# Mutational analysis of a minibinder against a YlbF family regulator

The target was a YlbF family regulator from the Terrabacteria group.

Target sequence: MTEIMMQAYEVLDEIKKDPVYQSMKAYNQLIIDKYSQEIQLFKEANETYNQVMKDGGKYHPDFKEVVKRFSQAKTDLYQKEEVVKYFELEKIFQDDLNEFLKTLSQSVSKYIKTPNKLGIVTQGGSCHVRE

Starting binder sequence: EIDWQKRPIERIFDKAMRKLIERFQKLQEEVDRLVDAGGSSSSSDSDSSDDEDERKRERRALRAGLRDLARDVIFLIIRLLYEEAPDWRDPRRR

Here is the predicted structure of the unmutated complex.
Amino acid sequence: MTEIMMQAYEVLDEIKKDPVYQSMKAYNQLIIDKYSQEIQLFKEANETYNQVMKDGGKYHPDFKEVVKRFSQAKTDLYQKEEVVKYFELEKIFQDDLNEFLKTLSQSVSKYIKTPNKLGIVTQGGSCHVRE
Amino acid sequence: EIDWQKRPIERIFDKAMRKLIERFQKLQEEVDRLVDAGGSSSSSDSDSSDDEDERKRERRALRAGLRDLARDVIFLIIRLLYEEAPDWRDPRRR
Repeated sequence: MTEIMMQAYEVLDEIKKDPVYQSMKAYNQLIIDKYSQEIQLFKEANETYNQVMKDGGKYHPDFKEVVKRFSQAKTDLYQKEEVVKYFELEKIFQDDLNEFLKTLSQSVSKYIKTPNKLGIVTQGGSCHVRE
Repeated sequence: EIDWQKRPIERIFDKAMRKLIERFQKLQEEVDRLVDAGGSSSSSDSDSSDDEDERKRERRALRAGLRDLARDVIFLIIRLLYEEAPDWRDPRRR
């Protein structure tokens, strides 16, 4: 393990101490504890949806009902106040992390000609790399 | 808005980030030093044309290795976020 990899693990440890990250974890646990029934319904609807998509997609006889049930289960869960709060915290944390990764990428740019190459592995955005 | 946007300017992980950046910068300086120290050698009876091509490949490999290490560090950090996604989050996302 190189010295720089050990320093990277120290950065990860500090990220875990971030108050926004800790609040996200606390809200996740609160959501699990408070909405276990809604979560179970969502998981079951998602599993059924995935199975229908495998077994014929829109040609499956249950497609319309399964899509409706999945959408309803998702909406019921995702409109809960604590879930809304989780997503607000997640946005703040993702923005902080993206700035962190940009700063790190720029600090090593002398040997990295295309910062977009570092962004190819980023899963926080929905953008495809051009190539 | 979340109250966390009004936190002190110095964020909890900024100190560790500066240390990581300093380590990368020191490593870049060491790579540059090794590349410069590996400059031209005096001529000899050996096959000097192959030696020059090998040294160029070594310099490129050294720089590429640092680039790959930086990528590996970034990927490790990103993995924390996506391996800990809540079970109730829609995996298809938007």

All structures, and all judgements of whether a mutation strengthened, weakened or preserved binding, were computed rather than measured.

## R23M and Q28N

Predicted binding after R23M and Q28N was far better than that of the starting design, and this variant became the incumbent. In binder helix 2, Met23 gave up arginine's salt bridge to target Glu3 but still lay against Glu3 and Gln7 and also reached Ile4. Binder Asn28 stayed beside target Tyr111 and added a hydrogen bond to the Ser107 backbone. Either the nonpolar contact or the hydrogen bond could have driven the gain.

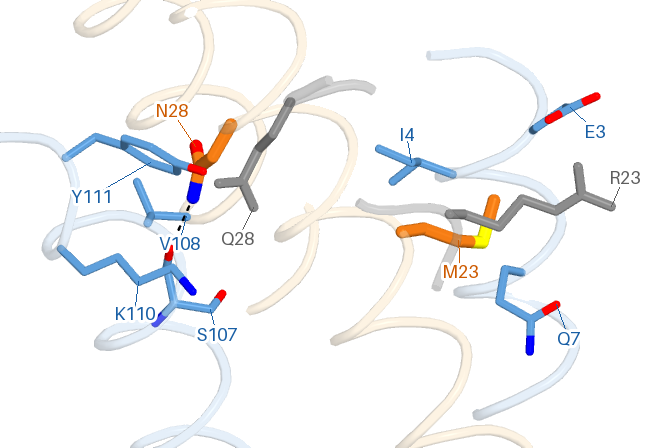
R23M and Q28N (old side chains gray, new orange) with target Glu3, Ile4, Gln7, Ser107 and Tyr111 (blue). In every panel, a dashed line is a polar contact in that particular model; the text counts only contacts that most of the models share.

## N28E and P86R

With N28E and P86R, the binder was predicted to be far looser than the incumbent, which was kept. Binder Asn28 had bonded to the target Ser107 backbone, and Pro86, in helix 3, had rested on target Asn28 and Tyr86. The variant could not be placed reliably, leaving the role of each new charge unknown.

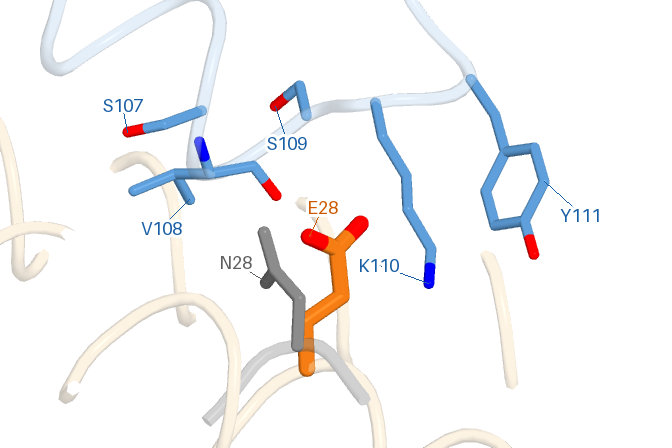
N28E with target Ser107, Lys110 and Tyr111.

## R7E and R92E

The computed affinity of the R7E/R92E variant stayed about level with the incumbent's, and neither mutation was adopted. Binder Arg7, in helix 1, had formed a salt bridge with target Asp96, while loop residue Arg92 had hydrogen-bonded to target Asn46 and Asn50 and touched Tyr49. Neither glutamate held a steady contact, suggesting that these largely polar interactions had contributed little net binding.

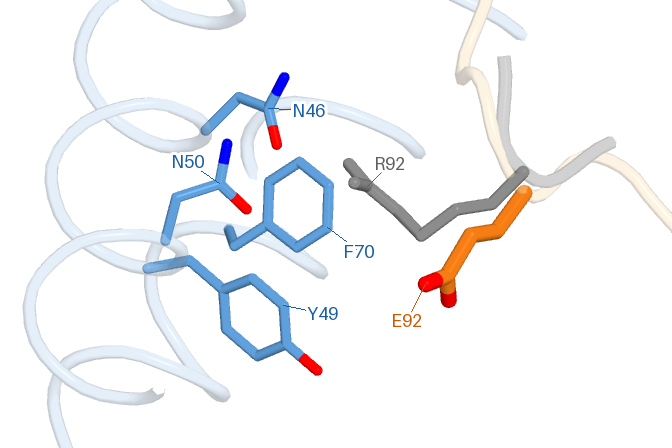
R92E with target Asn46, Tyr49, Asn50 and Phe70.

## P86A and D87G

Modelled binding after P86A and D87G was better than the incumbent's, and both were carried forward. Near the end of binder helix 3, Ala86 only grazed target Asn28 and Tyr86, where proline had packed. Binder Gly87 exchanged aspartate's salt bridge to target Lys43 for a backbone hydrogen bond to target Asn28. The pose shifted, bringing binder Leu81 against target Leu12 and Tyr21. A more flexible helix end may have allowed this reseating.

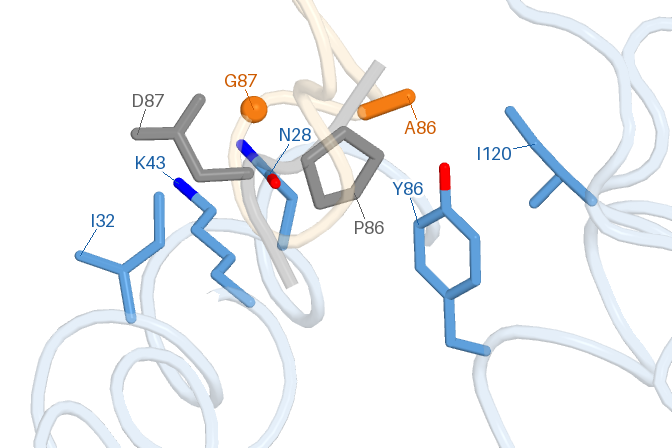
P86A and D87G with target Asn28, Lys43 and Tyr86.

## F13M and I21H

F13M with I21H gave a binder expected to be far looser than the incumbent, and the pair was discarded. In helix 1, Met13 kept phenylalanine's contact with target Ile15 and added Leu97 and Phe100. In helix 2, however, His21 left the target Phe100, Thr103 and Leu104 patch that isoleucine had covered and hydrogen-bonded to Ser107 in an altered pose. That bond may have been poor compensation for the lost hydrophobic packing.

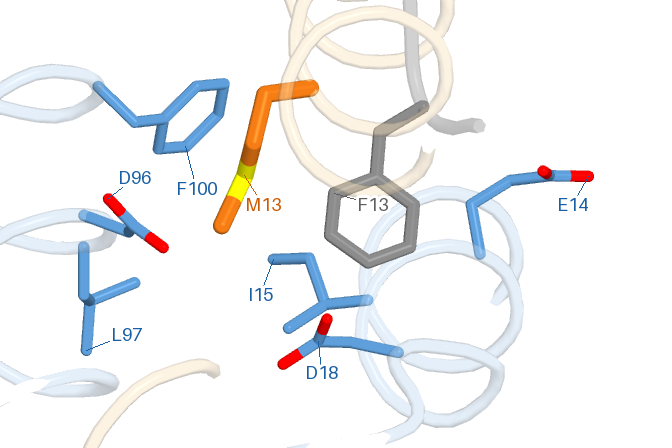
F13M with target Ile15, Leu97 and Phe100.

## L66Q and L76K

The predicted affinity of the L66Q/L76K variant sank far below that of the incumbent, which remained in place. Both leucines lay in binder helix 3, Leu66 against target Val108 and Leu76 against target Tyr9. No dependable pose emerged, but the cost of burying an amide or a charge at nonpolar contacts offered a plausible explanation.

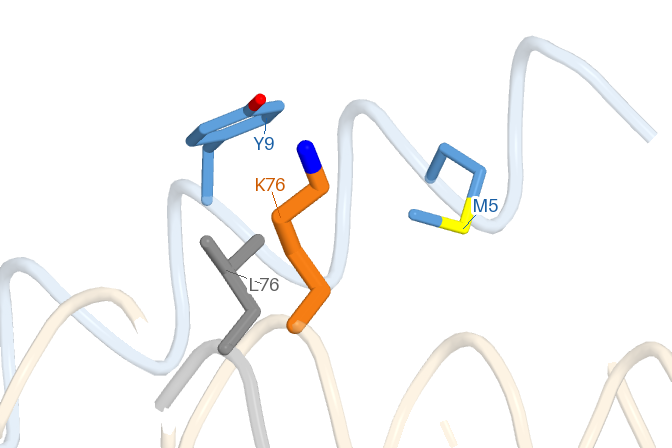
L76K with target Met5 and Tyr9.

## F13P and W88E

Computed binding after F13P and W88E was far worse than the incumbent's, and neither was retained. Binder Phe13 had touched target Ile15, while Trp88 had nestled among target residues including Ile31, Ile32, Tyr78, Tyr86 and Phe87. The variant's placement was uncertain. Glutamate probably suited that hydrophobic pocket poorly, and proline may also have distorted helix 1.

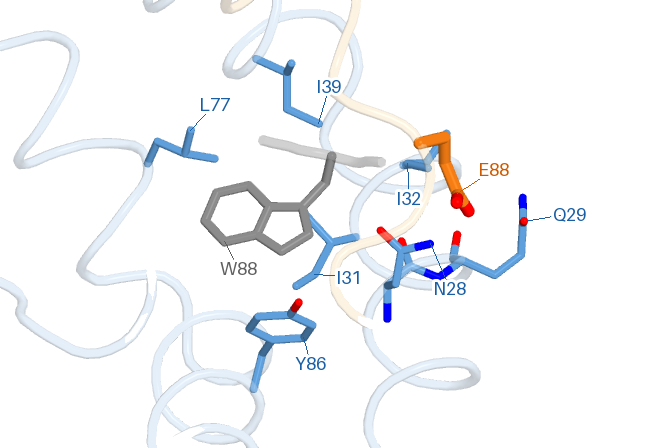
W88E, superposed on the earlier design's pose, with target Asn28, Ile31, Ile32 and Tyr86.

## M17A and Y82A

The binder carrying M17A and Y82A was modelled as looser than the incumbent and was set aside. In helix 2, Ala17 preserved methionine's contact with target Phe100 and gained a backbone hydrogen bond to Glu14. In helix 3, Ala82 lost tyrosine's contacts with target Glu90, Phe93 and Ile120, making removal of the ring the likelier cause.

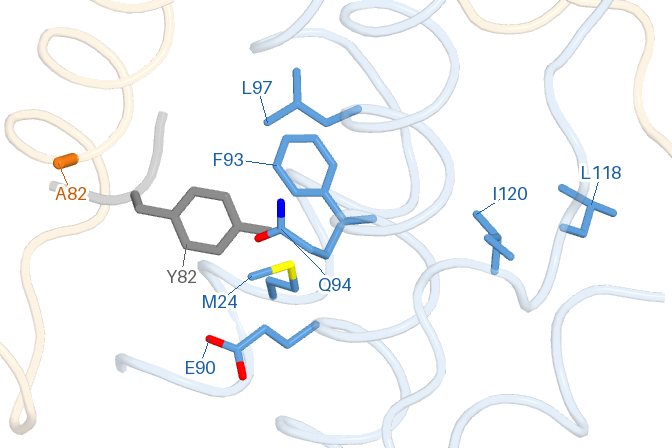
Y82A with target Glu90, Phe93 and Ile120.

## D68G and A85I

The expected affinity of the D68G/A85I variant fell below the incumbent's, and both helix 3 mutations were dropped. Binder position 68 had no stable target contact before or after, although glycine could have weakened the helix. Binder Ile85 still touched target Tyr21 but lost alanine's contact with Lys25 and backbone hydrogen bond to Tyr86. Its branched side chain may have forced the accompanying change in pose.

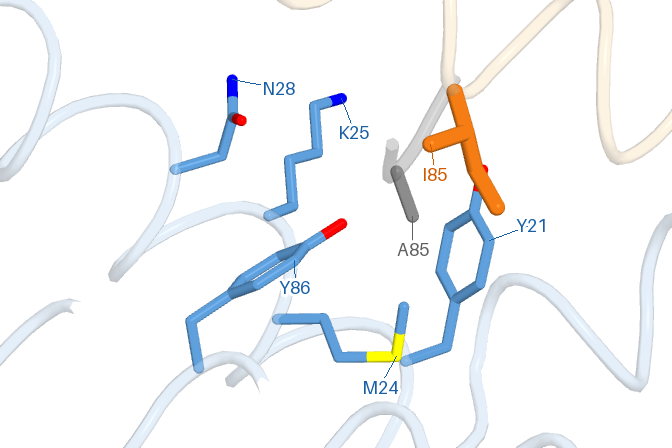
A85I with target Tyr21, Lys25 and Tyr86.

## F24N and L80S

Predicted binding after F24N and L80S was far worse, leaving the incumbent unchanged. Binder Phe24, in helix 2, had covered target Ile4, Leu104 and Val108, and Leu80, in helix 3, had met target Tyr9 and Leu12. No trustworthy complex was obtained, but the smaller polar residues presumably removed hydrophobic packing from both helices.

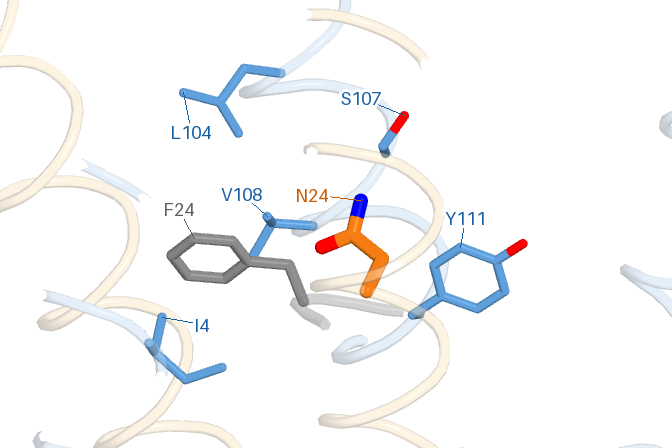
F24N with target Ile4, Leu104 and Val108.

## L69V and R89L

L69V with R89L was computed to bind far more loosely than the incumbent and was not pursued. Binder Leu69, in helix 3, had contacted target Met1, and loop residue Arg89 had lain against target Phe87. The variant had no reliable pose, and these modest contacts did not explain so large a decline.

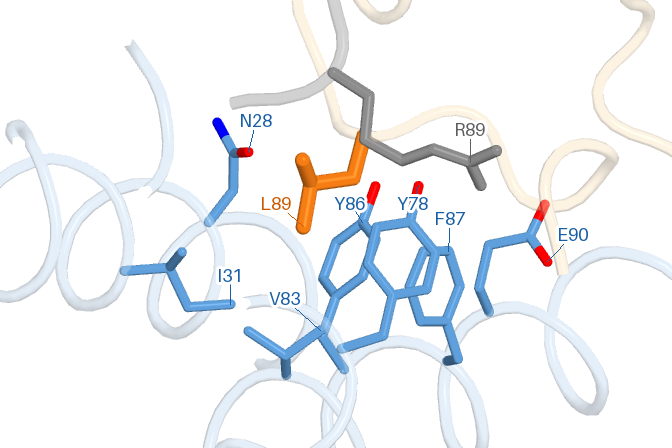
R89L with target Tyr86, Phe87 and Glu90.

## A16I and R92V

The modelled affinity of the A16I/R92V variant dropped far below that of the incumbent, which was retained. Binder Ala16, in helix 2, had sat against target Val11 and Glu14 with a backbone hydrogen bond to Gln7, whereas binder Arg92 by then had no steady partner. Crowding by isoleucine seemed the likelier cause, although no credible pose was available to show it.

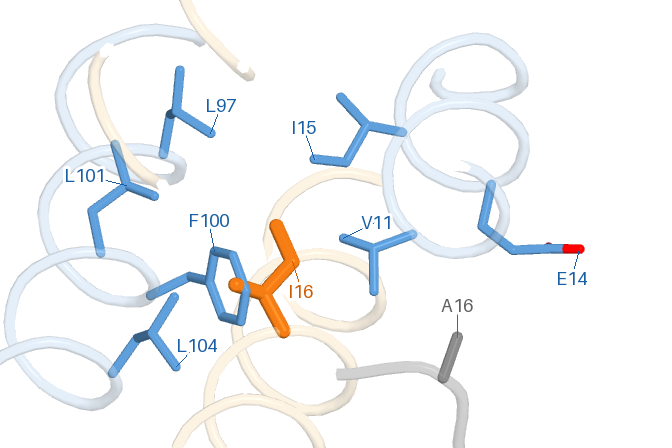
A16I, superposed on the earlier design's pose, with target Val11, Glu14 and Phe100.

## Q25N and E84Y

Binding after Q25N and E84Y was predicted to be far worse than the incumbent's, and both were rejected. Binder Gln25, in helix 2, had touched target Ser107, and Glu84, in helix 3, had formed salt bridges with target Lys16 and Lys25. The new arrangement was unresolved, but tyrosine's inability to balance those positive charges may have contributed.

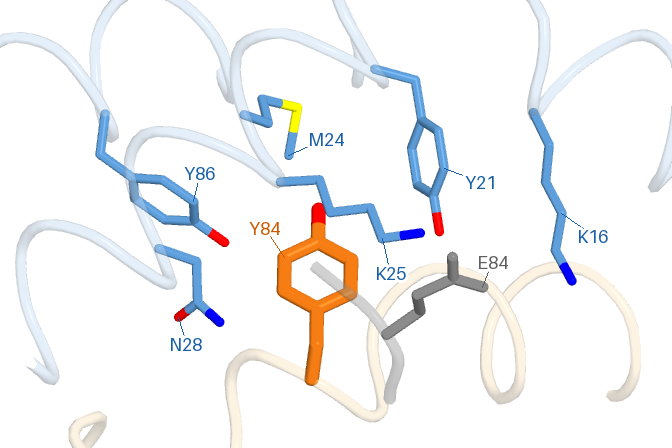
E84Y with target Lys16, Tyr21 and Lys25.

## I21S and L80F

With I21S and L80F, the binder was expected to be far looser, so the incumbent stood. Binder Phe80 met target Tyr9 and Leu12, as leucine had. Binder Ser21, like histidine earlier, traded target Phe100, Thr103 and Leu104 for a hydrogen bond to Ser107, and the shifted binder again lost contacts with target Gln7. The repetition suggested that position 21 needed a hydrophobic residue, although neither variant isolated it.

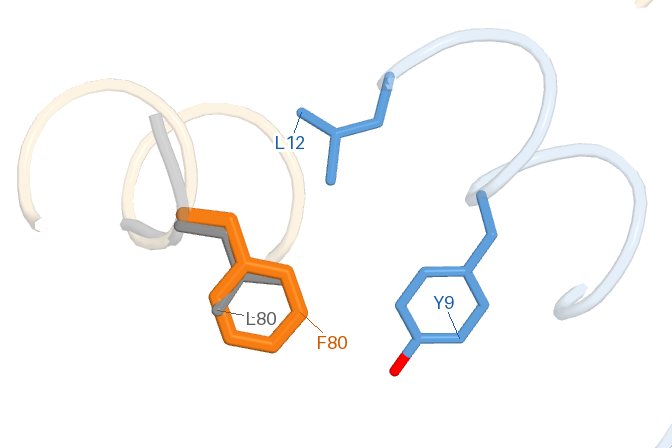
L80F with target Tyr9 and Leu12.

## G87H and P91Q

The computed affinity of the G87H/P91Q variant fell far below the incumbent's, and neither mutation was kept. Binder Gly87 had made a backbone hydrogen bond to target Asn28, while loop residue Pro91 had no persistent contact. The variant could not be positioned with confidence; replacing glycine and proline may have changed the backbone's path out of helix 3.

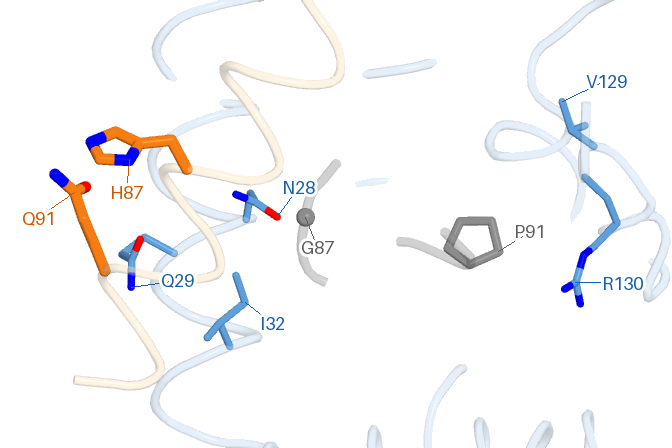
G87H and P91Q, superposed on the earlier design's pose, with target Asn28, Gln29 and Ile32.

## W4L and R93L

Modelled binding after W4L and R93L was better than the incumbent's, and this variant replaced it. Both positions lay in the binder's terminal loops. Leu4 preserved tryptophan's contact with target Ile92. Where Arg93 had lacked a steady partner, Leu93 rested on target Ile39 and made a backbone hydrogen bond to Tyr78, possibly anchoring the tail on a nonpolar surface. The pose also moved, giving binder Arg11 salt bridges to target Asp18 and Asp96, so the gain could not be assigned to one contact.

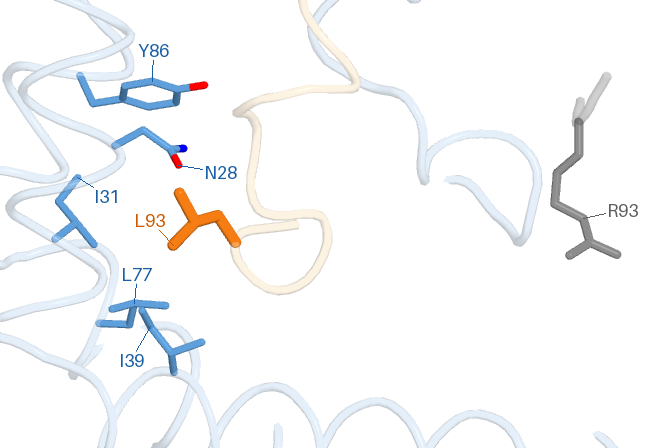
R93L, with the earlier binder superposed on the variant's pose, beside target Ile31, Ile39 and Leu77.

## N28A and L76F

N28A with L76F gave a binder predicted to be far looser than the incumbent, and the pair was discarded. Binder Asn28 had only brushed target Ser107 and Val108, and Leu76 had skimmed target Met5, Ala8 and Tyr9. Ala28 now packed against target Tyr111 and Phe76 against target Met5, but the binder moved and its Arg11 lost both salt bridges. Closer local packing may thus have compromised the wider fit.

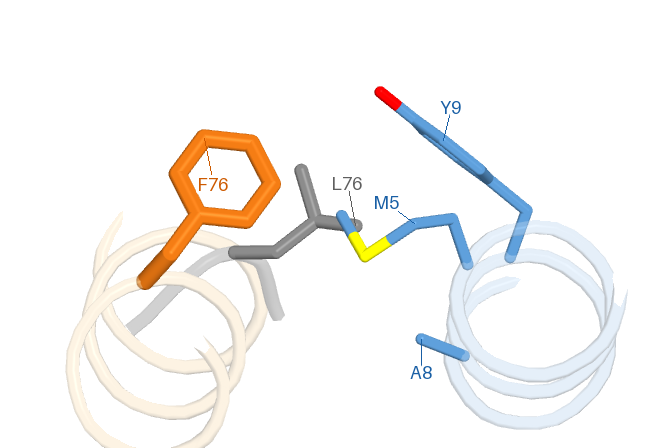
L76F with target Met5, Ala8 and Tyr9.

## A16Y and R92V

The expected affinity of the A16Y/R92V variant sank far below that of the incumbent, which was kept. Binder Ala16 had fitted against target Glu10, Val11 and Glu14, and Arg92 had come to touch target Ile39 and Lys43. No reliable pose was found. As with isoleucine, excess bulk at position 16 was plausible, although both variants shared R92V.

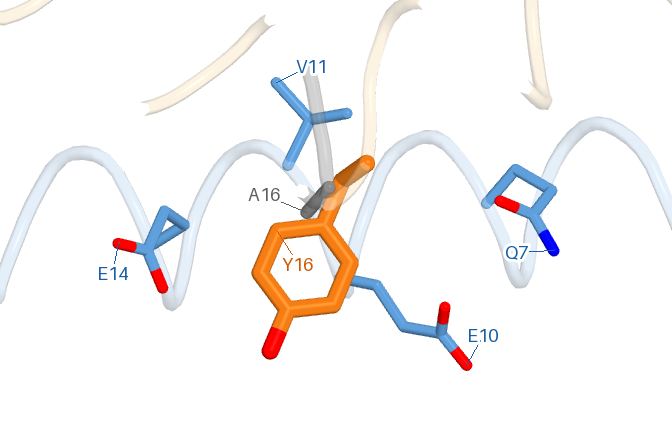
A16Y with target Gln7, Glu10, Val11 and Glu14.

## F24Q and E84Q

Computed binding after F24Q and E84Q was far worse than the incumbent's, and neither was adopted. Binder Phe24 had covered target Ile4, Leu104 and Val108, while Glu84 had hydrogen-bonded to target Tyr21 and paired with Lys25. The variant's pose was uncertain, but the result matched earlier signs that position 24 favored a hydrophobic residue and position 84 an acidic one.

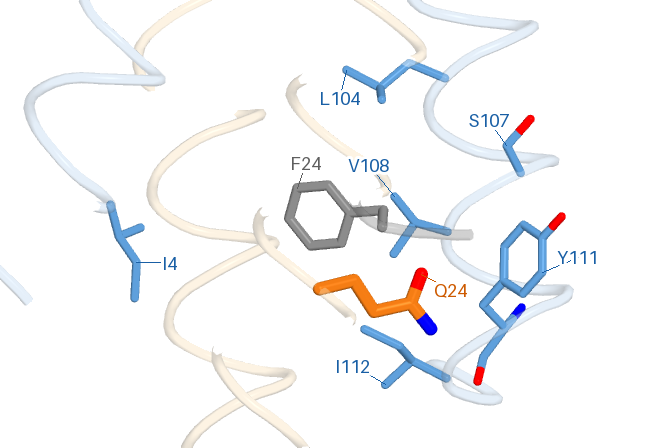
F24Q with target Ile4, Leu104 and Val108.

## The design combining W4L, R23M, Q28N, P86A, D87G and R93L

The best design overall carried these mutations and was predicted, with a confidently modelled interface, to bind far better than the starting design.

Final binder sequence: EIDLQKRPIERIFDKAMRKLIEMFQKLNEEVDRLVDAGGSSSSSDSDSSDDEDERKRERRALRAGLRDLARDVIFLIIRLLYEEAAGWRDPRLR

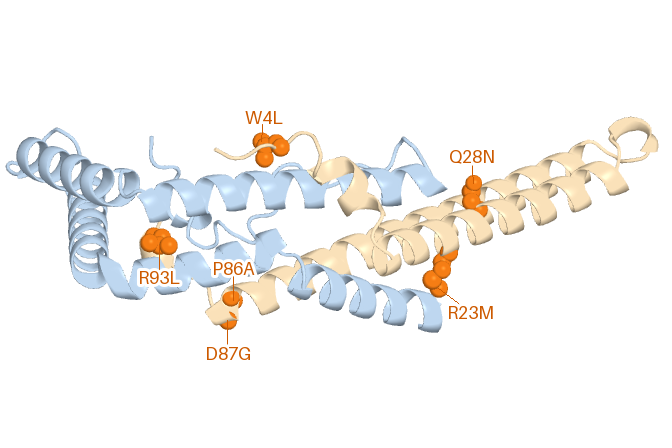
The whole final complex, with the target pale blue, the binder pale orange and side chains differing from the start as orange spheres.

Because mutations came in pairs, preferences at single positions remained inferences. The predictions favored a hydrophobic face on binder helix 2, with Ile21, Met23 and Phe24 together covering target Ile4, Phe100, Leu104 and Val108, alongside a small residue at binder position 16 and asparagine at 28. On helix 3 they favored leucines at 66, 76 and 80, aromatic residues at 82 and 88, an acid at 84 facing target Lys25, and small residues at 85 to 87. In the tail, they favored Leu93 against target Ile39.

The predictions disfavored polar replacements on the hydrophobic face, even those that gained a hydrogen bond, as well as added bulk at binder positions 16, 76, 85 and 87 and loss of the charge at 84. By contrast, the original salt bridges from binder positions 7, 23 and 87 appeared dispensable when tested.